The binder covered a largely helical surface on the delta subunit of ATP synthase from an alphaproteobacterium, a nonpolar patch bordered by serines and charged side chains.

Target sequence: MARKQVSFTRIAQRYARIVFSLSSSSGDTELMRTQIGALVHAYAASDEMRVLCSSPVIDRASKIAAMRALARHMNVLPLVESLLVAMAENDRLAALPFLGDAFEACVREAAGVAQIEITSAFPLDDANVHEIATHVGREMGVRAVAKLRIDPSLIGGVVVRYGSLQWDASVKGKLALAAQTMYRVGT

Starting binder, a 69-residue minibinder: SKEEFDKKLEKFVKKSKEMESKYQKAVEKLKSGDGSKFTAEDIKKEKKKFQEFMAKEARALFNLADEED

Modelled complex:
Amino acid sequence: MARKQVSFTRIAQRYARIVFSLSSSSGDTELMRTQIGALVHAYAASDEMRVLCSSPVIDRASKIAAMRALARHMNVLPLVESLLVAMAENDRLAALPFLGDAFEACVREAAGVAQIEITSAFPLDDANVHEIATHVGREMGVRAVAKLRIDPSLIGGVVVRYGSLQWDASVKGKLALAAQTMYRVGT
Amino acid sequence: SKEEFDKKLEKFVKKSKEMESKYQKAVEKLKSGDGSKFTAEDIKKEKKKFQEFMAKEARALFNLADEED
Repeated sequence: MARKQVSFTRIAQRYARIVFSLSSSSGDTELMRTQIGALVHAYAASDEMRVLCSSPVIDRASKIAAMRALARHMNVLPLVESLLVAMAENDRLAALPFLGDAFEACVREAAGVAQIEITSAFPLDDANVHEIATHVGREMGVRAVAKLRIDPSLIGGVVVRYGSLQWDASVKGKLALAAQTMYRVGT
Repeated sequence: SKEEFDKKLEKFVKKSKEMESKYQKAVEKLKSGDGSKFTAEDIKKEKKKFQEFMAKEARALFNLADEED
């Protein structure tokens, strides 16, 4: 459900802000970034991990014990272990797969770097992706990096998103706009 | 509430920076007082104390993060 996913994304963003804000040094921040990434990877790679995090029939004490064991096995920072245990205690382990993107957003925000999303009908080479990010960054007065996604349903062209702003230069968008214009003329 | 969460987070960040400053001052006194007696183990122990303190203080924030606006 989109609303459930938005709720877990929001909680993950708050968790990430806490651990990012309380890191003691830039070295600890980079280690924490690596450890969160490893946890997200373990979630993606392991059916057992996904069942543990999402199953309503596994009791809370077992989830807490599993998170402590995982933290010990991975030798994570005490703040990361505290996060995992708190997520288990609050029955919010389903937010775990969203922590990686949430922490990266914190890192970018602190560095003054904006992420833009580029959705293209066809693959773009790195030079074109970089040029788009540079142009948008210049227009918005920020440093920007791009995240590229391929969506053939656009038919052609690109859609660029930055926060709540969107520039739709796709063929699919132009056809939708033309149909809308014909509708308004008929009313 | 988001505003309540933001204010409490700001308080904890301020406290964290004060405790980090205390940790760094303690390490400097250990280094300048008698550097020949110190080991990397002593500095590691002080860092661990600080990290565990911050992990403990963060628990209230994690619970607050779970609350809806």

The target's Y15, I18, V19, L22, L83 and A86 formed the patch, with R14, R17, E89 and R92 around its rim. Two binder helices lay against it, the first along R14 to S24 and the second across the middle. All structures and outcomes here were computed, and no affinity was measured. Each variant was made from the best design so far, called the reference, and compared with it.

The first variant, A to V at position 58 and F to A at position 62, was predicted to perform worse than the reference. The binder's F62 had rested on the target's Y15, I18, V19, S82, L83 and A86, while A58 only grazed the patch. The variant could not be placed reliably, perhaps because a slightly larger valine could not make up for the lost ring.

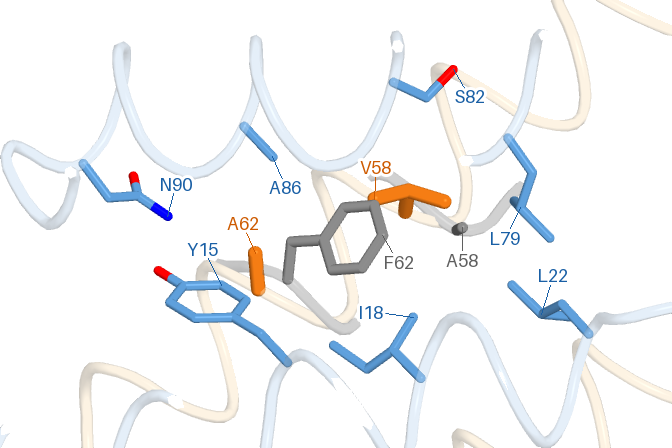
F to A at position 62 and A to V at position 58 near target Y15, I18 and L22, with old side chains gray, new ones orange and target residues blue. Here and below, any dashes link polar atoms that lie close in one sampled model; a bond that most other predictions lack is treated as absent in the text.

A variant with F to D at position 5, E to L at position 20, A to W at position 55 and D to W at position 66 showed poorer predicted binding. Its placement was uncertain. It had given up F5's packing on target R14 and I18 and D66's salt bridge to target R92, and put a bulky ring close to target P78; any of these could have hurt.

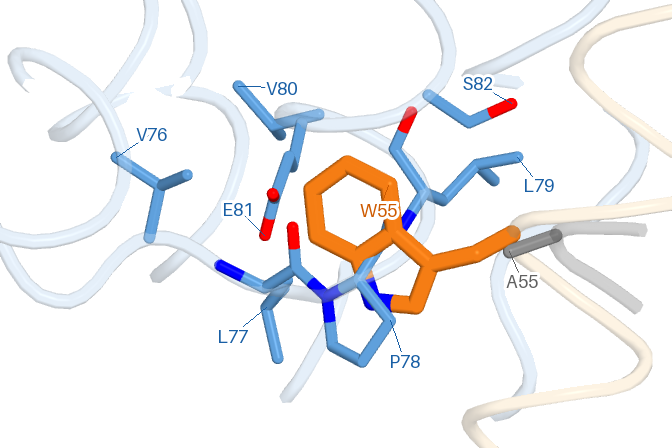
A to W at position 55, laid onto the earlier design's pose, near target P78, L79 and S82.

Swapped into the reference, F to W at position 5 and F to V at position 62 impaired modelled binding. No dependable arrangement emerged. Valine probably reached less of the patch than phenylalanine had, though the larger ring beside target R14 may also have mattered.

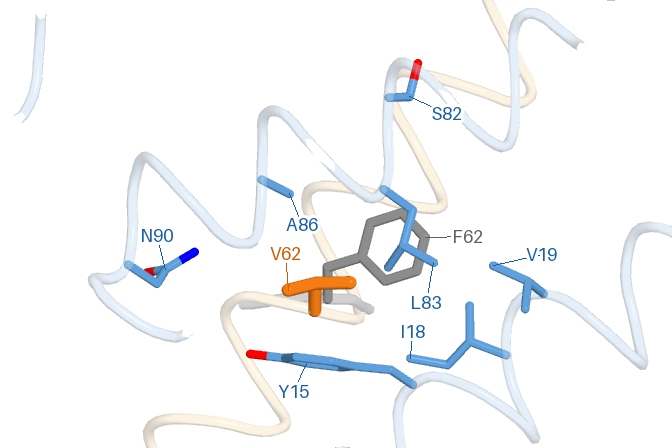
F to V at position 62 among target Y15, I18, V19, L83 and A86.

With A to R at position 55 and L to N at position 64, the complex was expected to be less stable. The binder's A55 had sat against target P78, its backbone hydrogen-bonded to S82, leaving perhaps little room for arginine. L64 had scarcely met the target, but asparagine there could have weakened the helix. The docking remained unresolved.

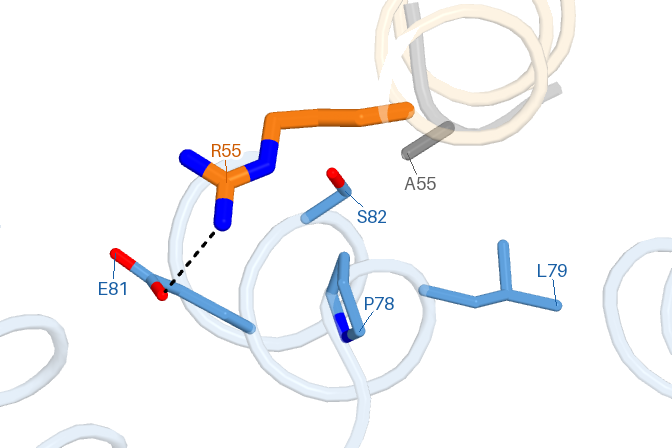
A to R at position 55 beside target P78, L79, E81 and S82.

The predicted interaction after L to F at position 9 and L to M at position 61 gained strength over the reference. The binder's F9 kept the leucine's contacts with target R17 and I18 and also reached S21, while M61 stayed on I18. Binder F12 came onto I18, E20 and F50 shifted from target S24 to S25 and S26 respectively, and Q51 left target P78. Fuller packing around I18 plausibly helped, and both mutations were carried forward.

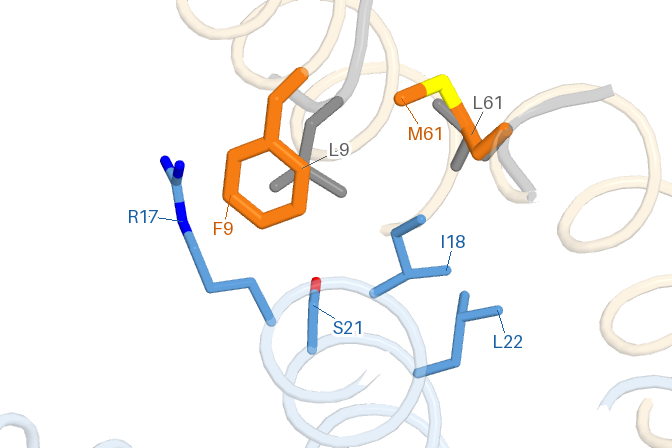
L to F at position 9 and L to M at position 61 beside target R17, I18, S21 and L22.

Combining D to I at position 6, F to Y at position 9, A to S at position 65 and D to Q at position 66 gave a variant predicted to perform far worse. Its position on the target was unclear. It lacked the acids that had paired with target R17 and R92, and added hydroxyls where the binder had packed on I18 and Y15, so both charge and fit may have suffered.

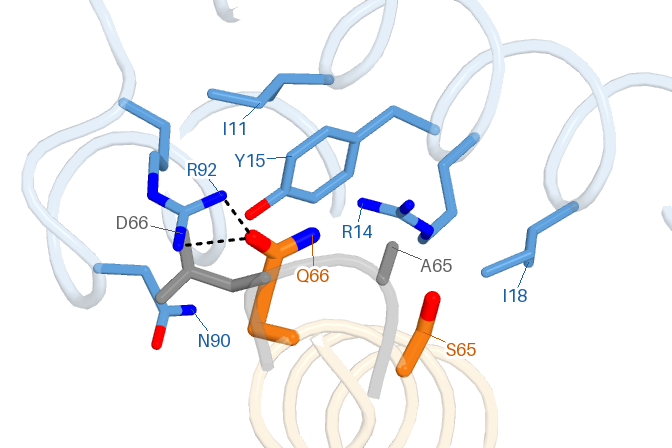
D to Q at position 66 and A to S at position 65 near target R14, Y15, N90 and R92.

The variant with A to D at position 65 and D to N at position 69 showed much poorer computed binding. The binder's A65 had nestled against target R14 and Y15, probably an awkward place to bury a carboxylate, and D69 had formed salt bridges with target R10 and R14 that asparagine could not. The modelling settled on no convincing complex.

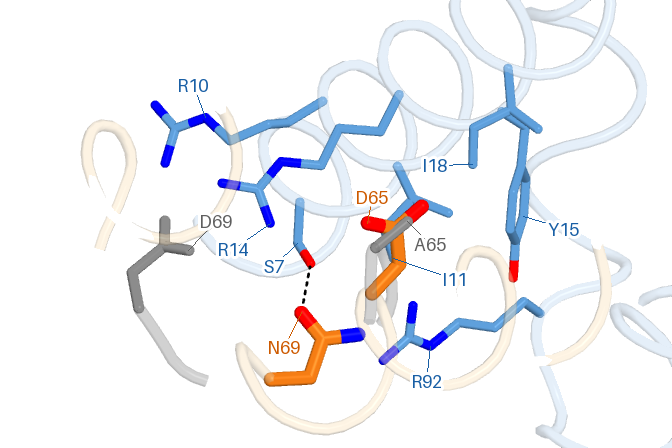
A to D at position 65 and D to N at position 69 near target R10, R14 and Y15.

Introducing K to Y at position 2 and A to P at position 55 severely impaired predicted binding. The binder's K2 had only brushed target R14. Proline lacks an amide hydrogen and may have distorted the second helix where it met target P78 and S82, although no trustworthy model showed this.

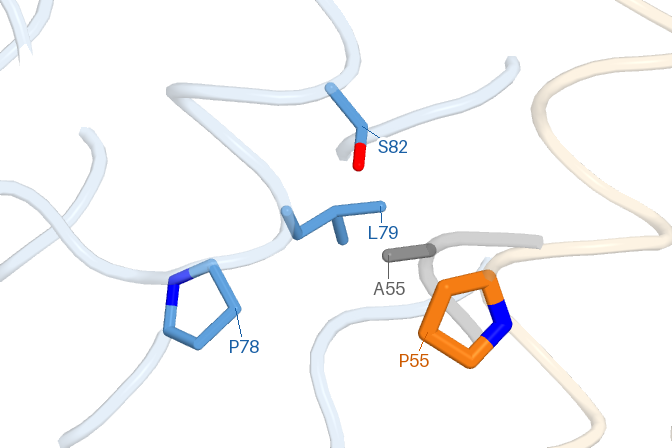
A to P at position 55 beside target P78, L79 and S82.

With A to P at position 55 and E to D at position 67, the complex was expected to be far less stable, and its geometry was again uncertain. The binder's E67 had been marginal to the interface, so the proline shared with the previous variant was the likelier cause.

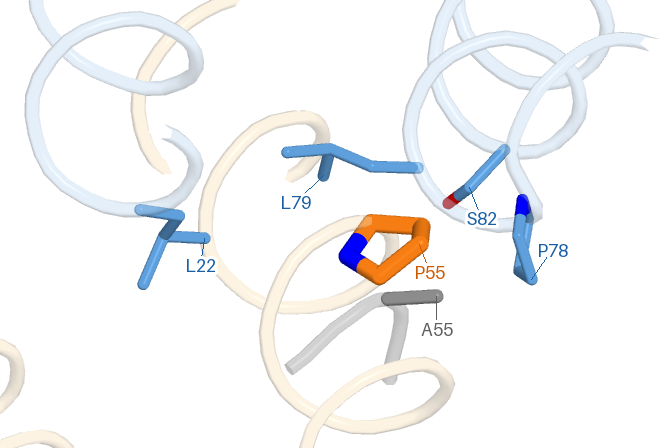
A to P at position 55, laid onto the earlier design's pose, near target L22, P78, L79 and S82.

After V to A at position 27 and A to L at position 58, the modelled interaction lost much of its strength. The binder's V27 had no lasting target contact, and A58 had lain just at the edge of target I18, L22 and L79. Crowding or poorer packing within the binder was possible, but with no reliable placement the contacts did not explain the result.

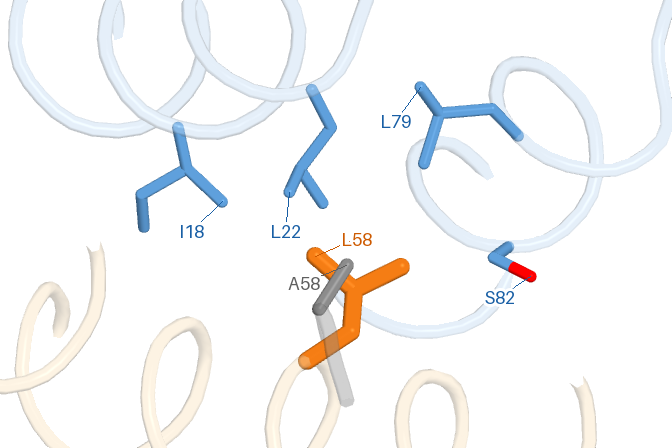
A to L at position 58 near target I18, L22, L79 and S82.

The variant carrying K to M at position 2 and F to T at position 62 was predicted to perform far worse than the reference. It found no well-defined seat. As position 2 was peripheral, suspicion fell on the small, polar threonine facing the target's nonpolar Y15, I18 and V19.

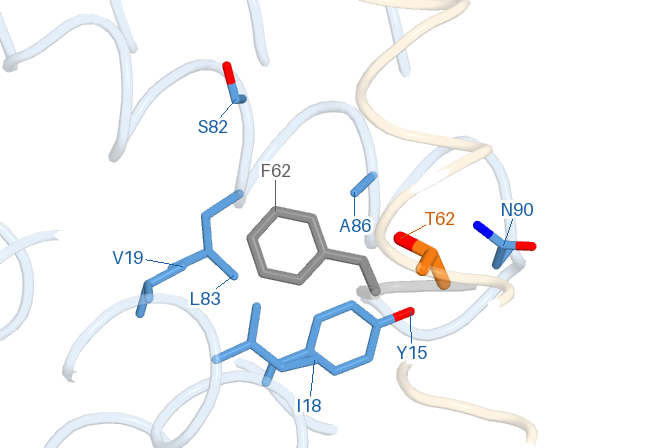
F to T at position 62 among target Y15, I18, V19, L83 and A86.

Together, F to V at position 12, S to A at position 16, M to V at position 54 and R to L at position 59 gave much poorer predicted binding. The binder's F12 and M54 had both covered target L22, and R59 had paired with target E89. Shorter side chains and the lost charge could each have contributed, and the docking was too uncertain to tell them apart.

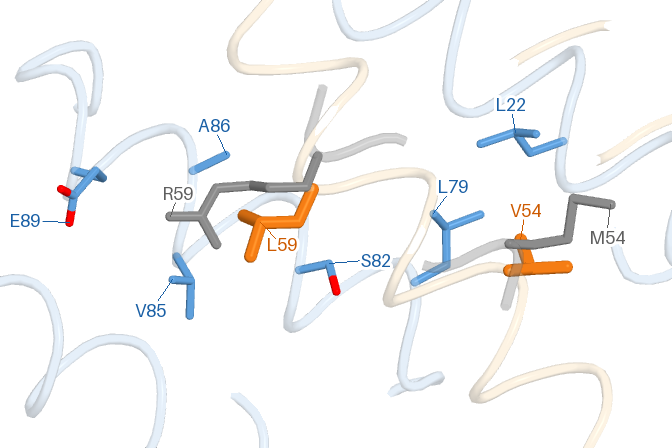
R to L at position 59 and M to V at position 54 near target L22, A86 and E89.

Placed in the reference, D to Q at position 6 and E to D at position 20 sharply impaired computed binding, leaving no credible arrangement. Glutamine could not keep the salt bridge to target R17, and the shorter aspartate may have fallen short of target S25.

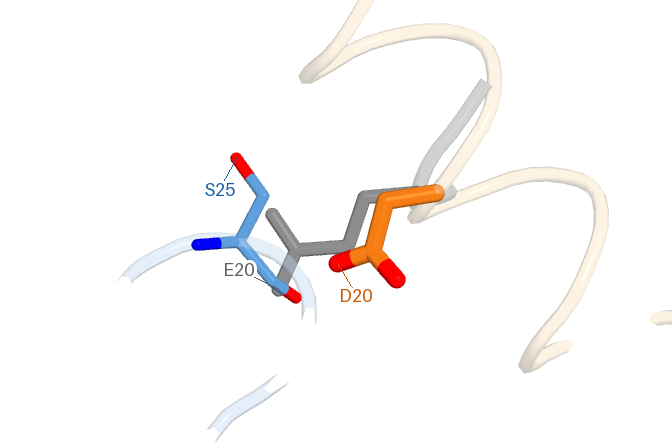
E to D at position 20 beside target S25.

With D to E at position 6, S to V at position 16, K to R at position 47 and M to K at position 54, the complex was expected to be more stable. The binder's E6 preserved the salt bridge to target R17. V16 packed on target L22, which serine had only skimmed, and K54 still lay on L22, presumably using its aliphatic stem. Binder D69 also packed against target R10, but position 47 lost its salt bridge to target D28, F50 left S26, and A55 left P78 and S82. Better cover of L22 may have outweighed those losses, though no mutation was tested alone. This variant became the reference.

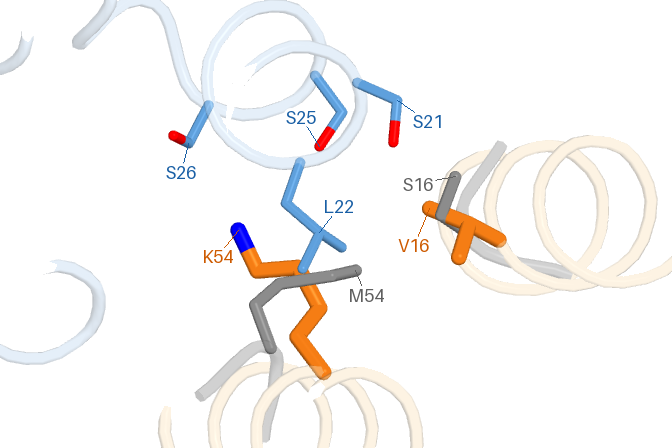
M to K at position 54 and S to V at position 16 near target S21, L22, S25 and S26.

The predicted interaction with A to L at position 58 and M to L at position 61 was far weaker than the reference's. The binder's M61 had packed on target I18, and two branched leucines a turn apart may have fitted poorly beside F62. No firm model was available to check this.

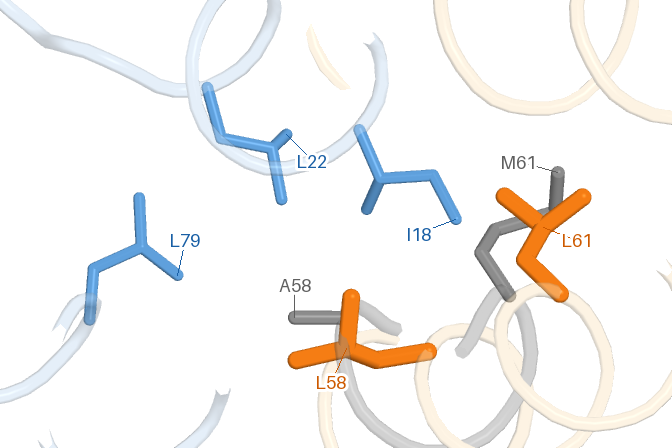
A to L at position 58 and M to L at position 61 near target I18, L22 and L79.

A variant with F to H at position 5, V to M at position 13, F to V at position 62 and E to P at position 68 was predicted to perform far worse. Its binding mode was undetermined. The binder's V13 and E68 had hardly engaged the target, so losing F62's reach into the patch, or F5's packing on target R14, seemed more likely to matter.

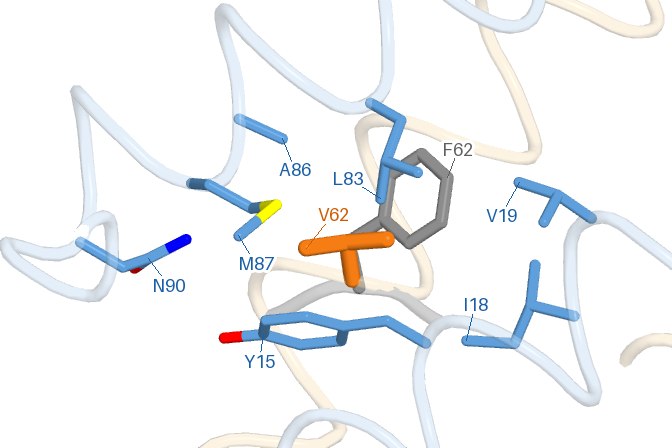
F to V at position 62 among target Y15, I18, V19, L83 and A86.

The variant with A to L at position 58 and F to L at position 62 showed better predicted binding and became the reference. The binder's L62 held on to target Y15 and I18 but gave up V19, L83 and A86, while L58 now packed on target L22, S82 and L83. Binder F12 reached target S21, and D66 hydrogen-bonded to target Y15 and N90, although D69 lost its packing on R10 and its salt bridge to R14. Leucine at 58 had fared badly in both variants that kept F62, suggesting that trimming the ring made room for it, though other mutations had accompanied it each time.

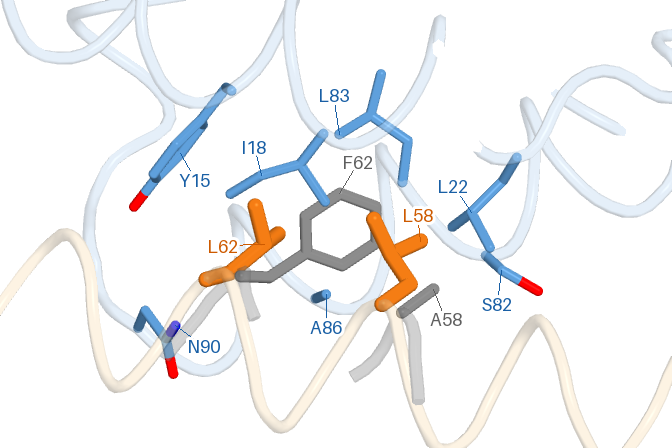
F to L at position 62 and A to L at position 58 among target Y15, I18, L22, S82 and L83.

That design was the best overall, with a confidently modelled interface and predicted binding far better than the starting binder's.

Final binder: SKEEFEKKFEKFVKKVKEMESKYQKAVEKLKSGDGSKFTAEDIKKERKKFQEFKAKELRAMLNLADEED

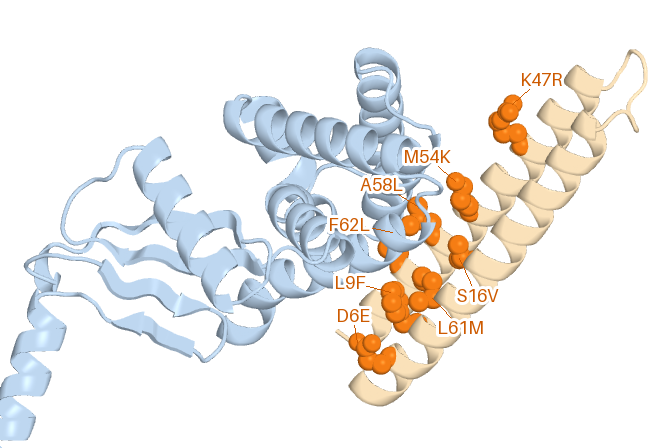
The whole final complex, with the target pale blue, the binder pale orange and side chains that differ from the start as orange spheres.

The predictions favored well-fitted nonpolar cover over the target's Y15, I18, L22 and L83. Binder positions 58 and 62 appeared to share that space, best as two leucines, supported by phenylalanines at 9 and 12, valine at 16, methionine at 61 and a small alanine at 65. At the rim, they favored binder acids at 6 and 66 for target R17 and R92, arginine at 59 for E89, asparagine at 63 for N90 and phenylalanine at 5 against R14. Lysine at 54 finally lay on target L22 and hydrogen-bonded to its backbone and to S24. Although no mutation was tried singly, the predictions argued against alanine, valine or threonine at 62, enlarging 58 while keeping F62, proline or bulky side chains at 55, polar replacements at 65, and removing the charges paired with the rim.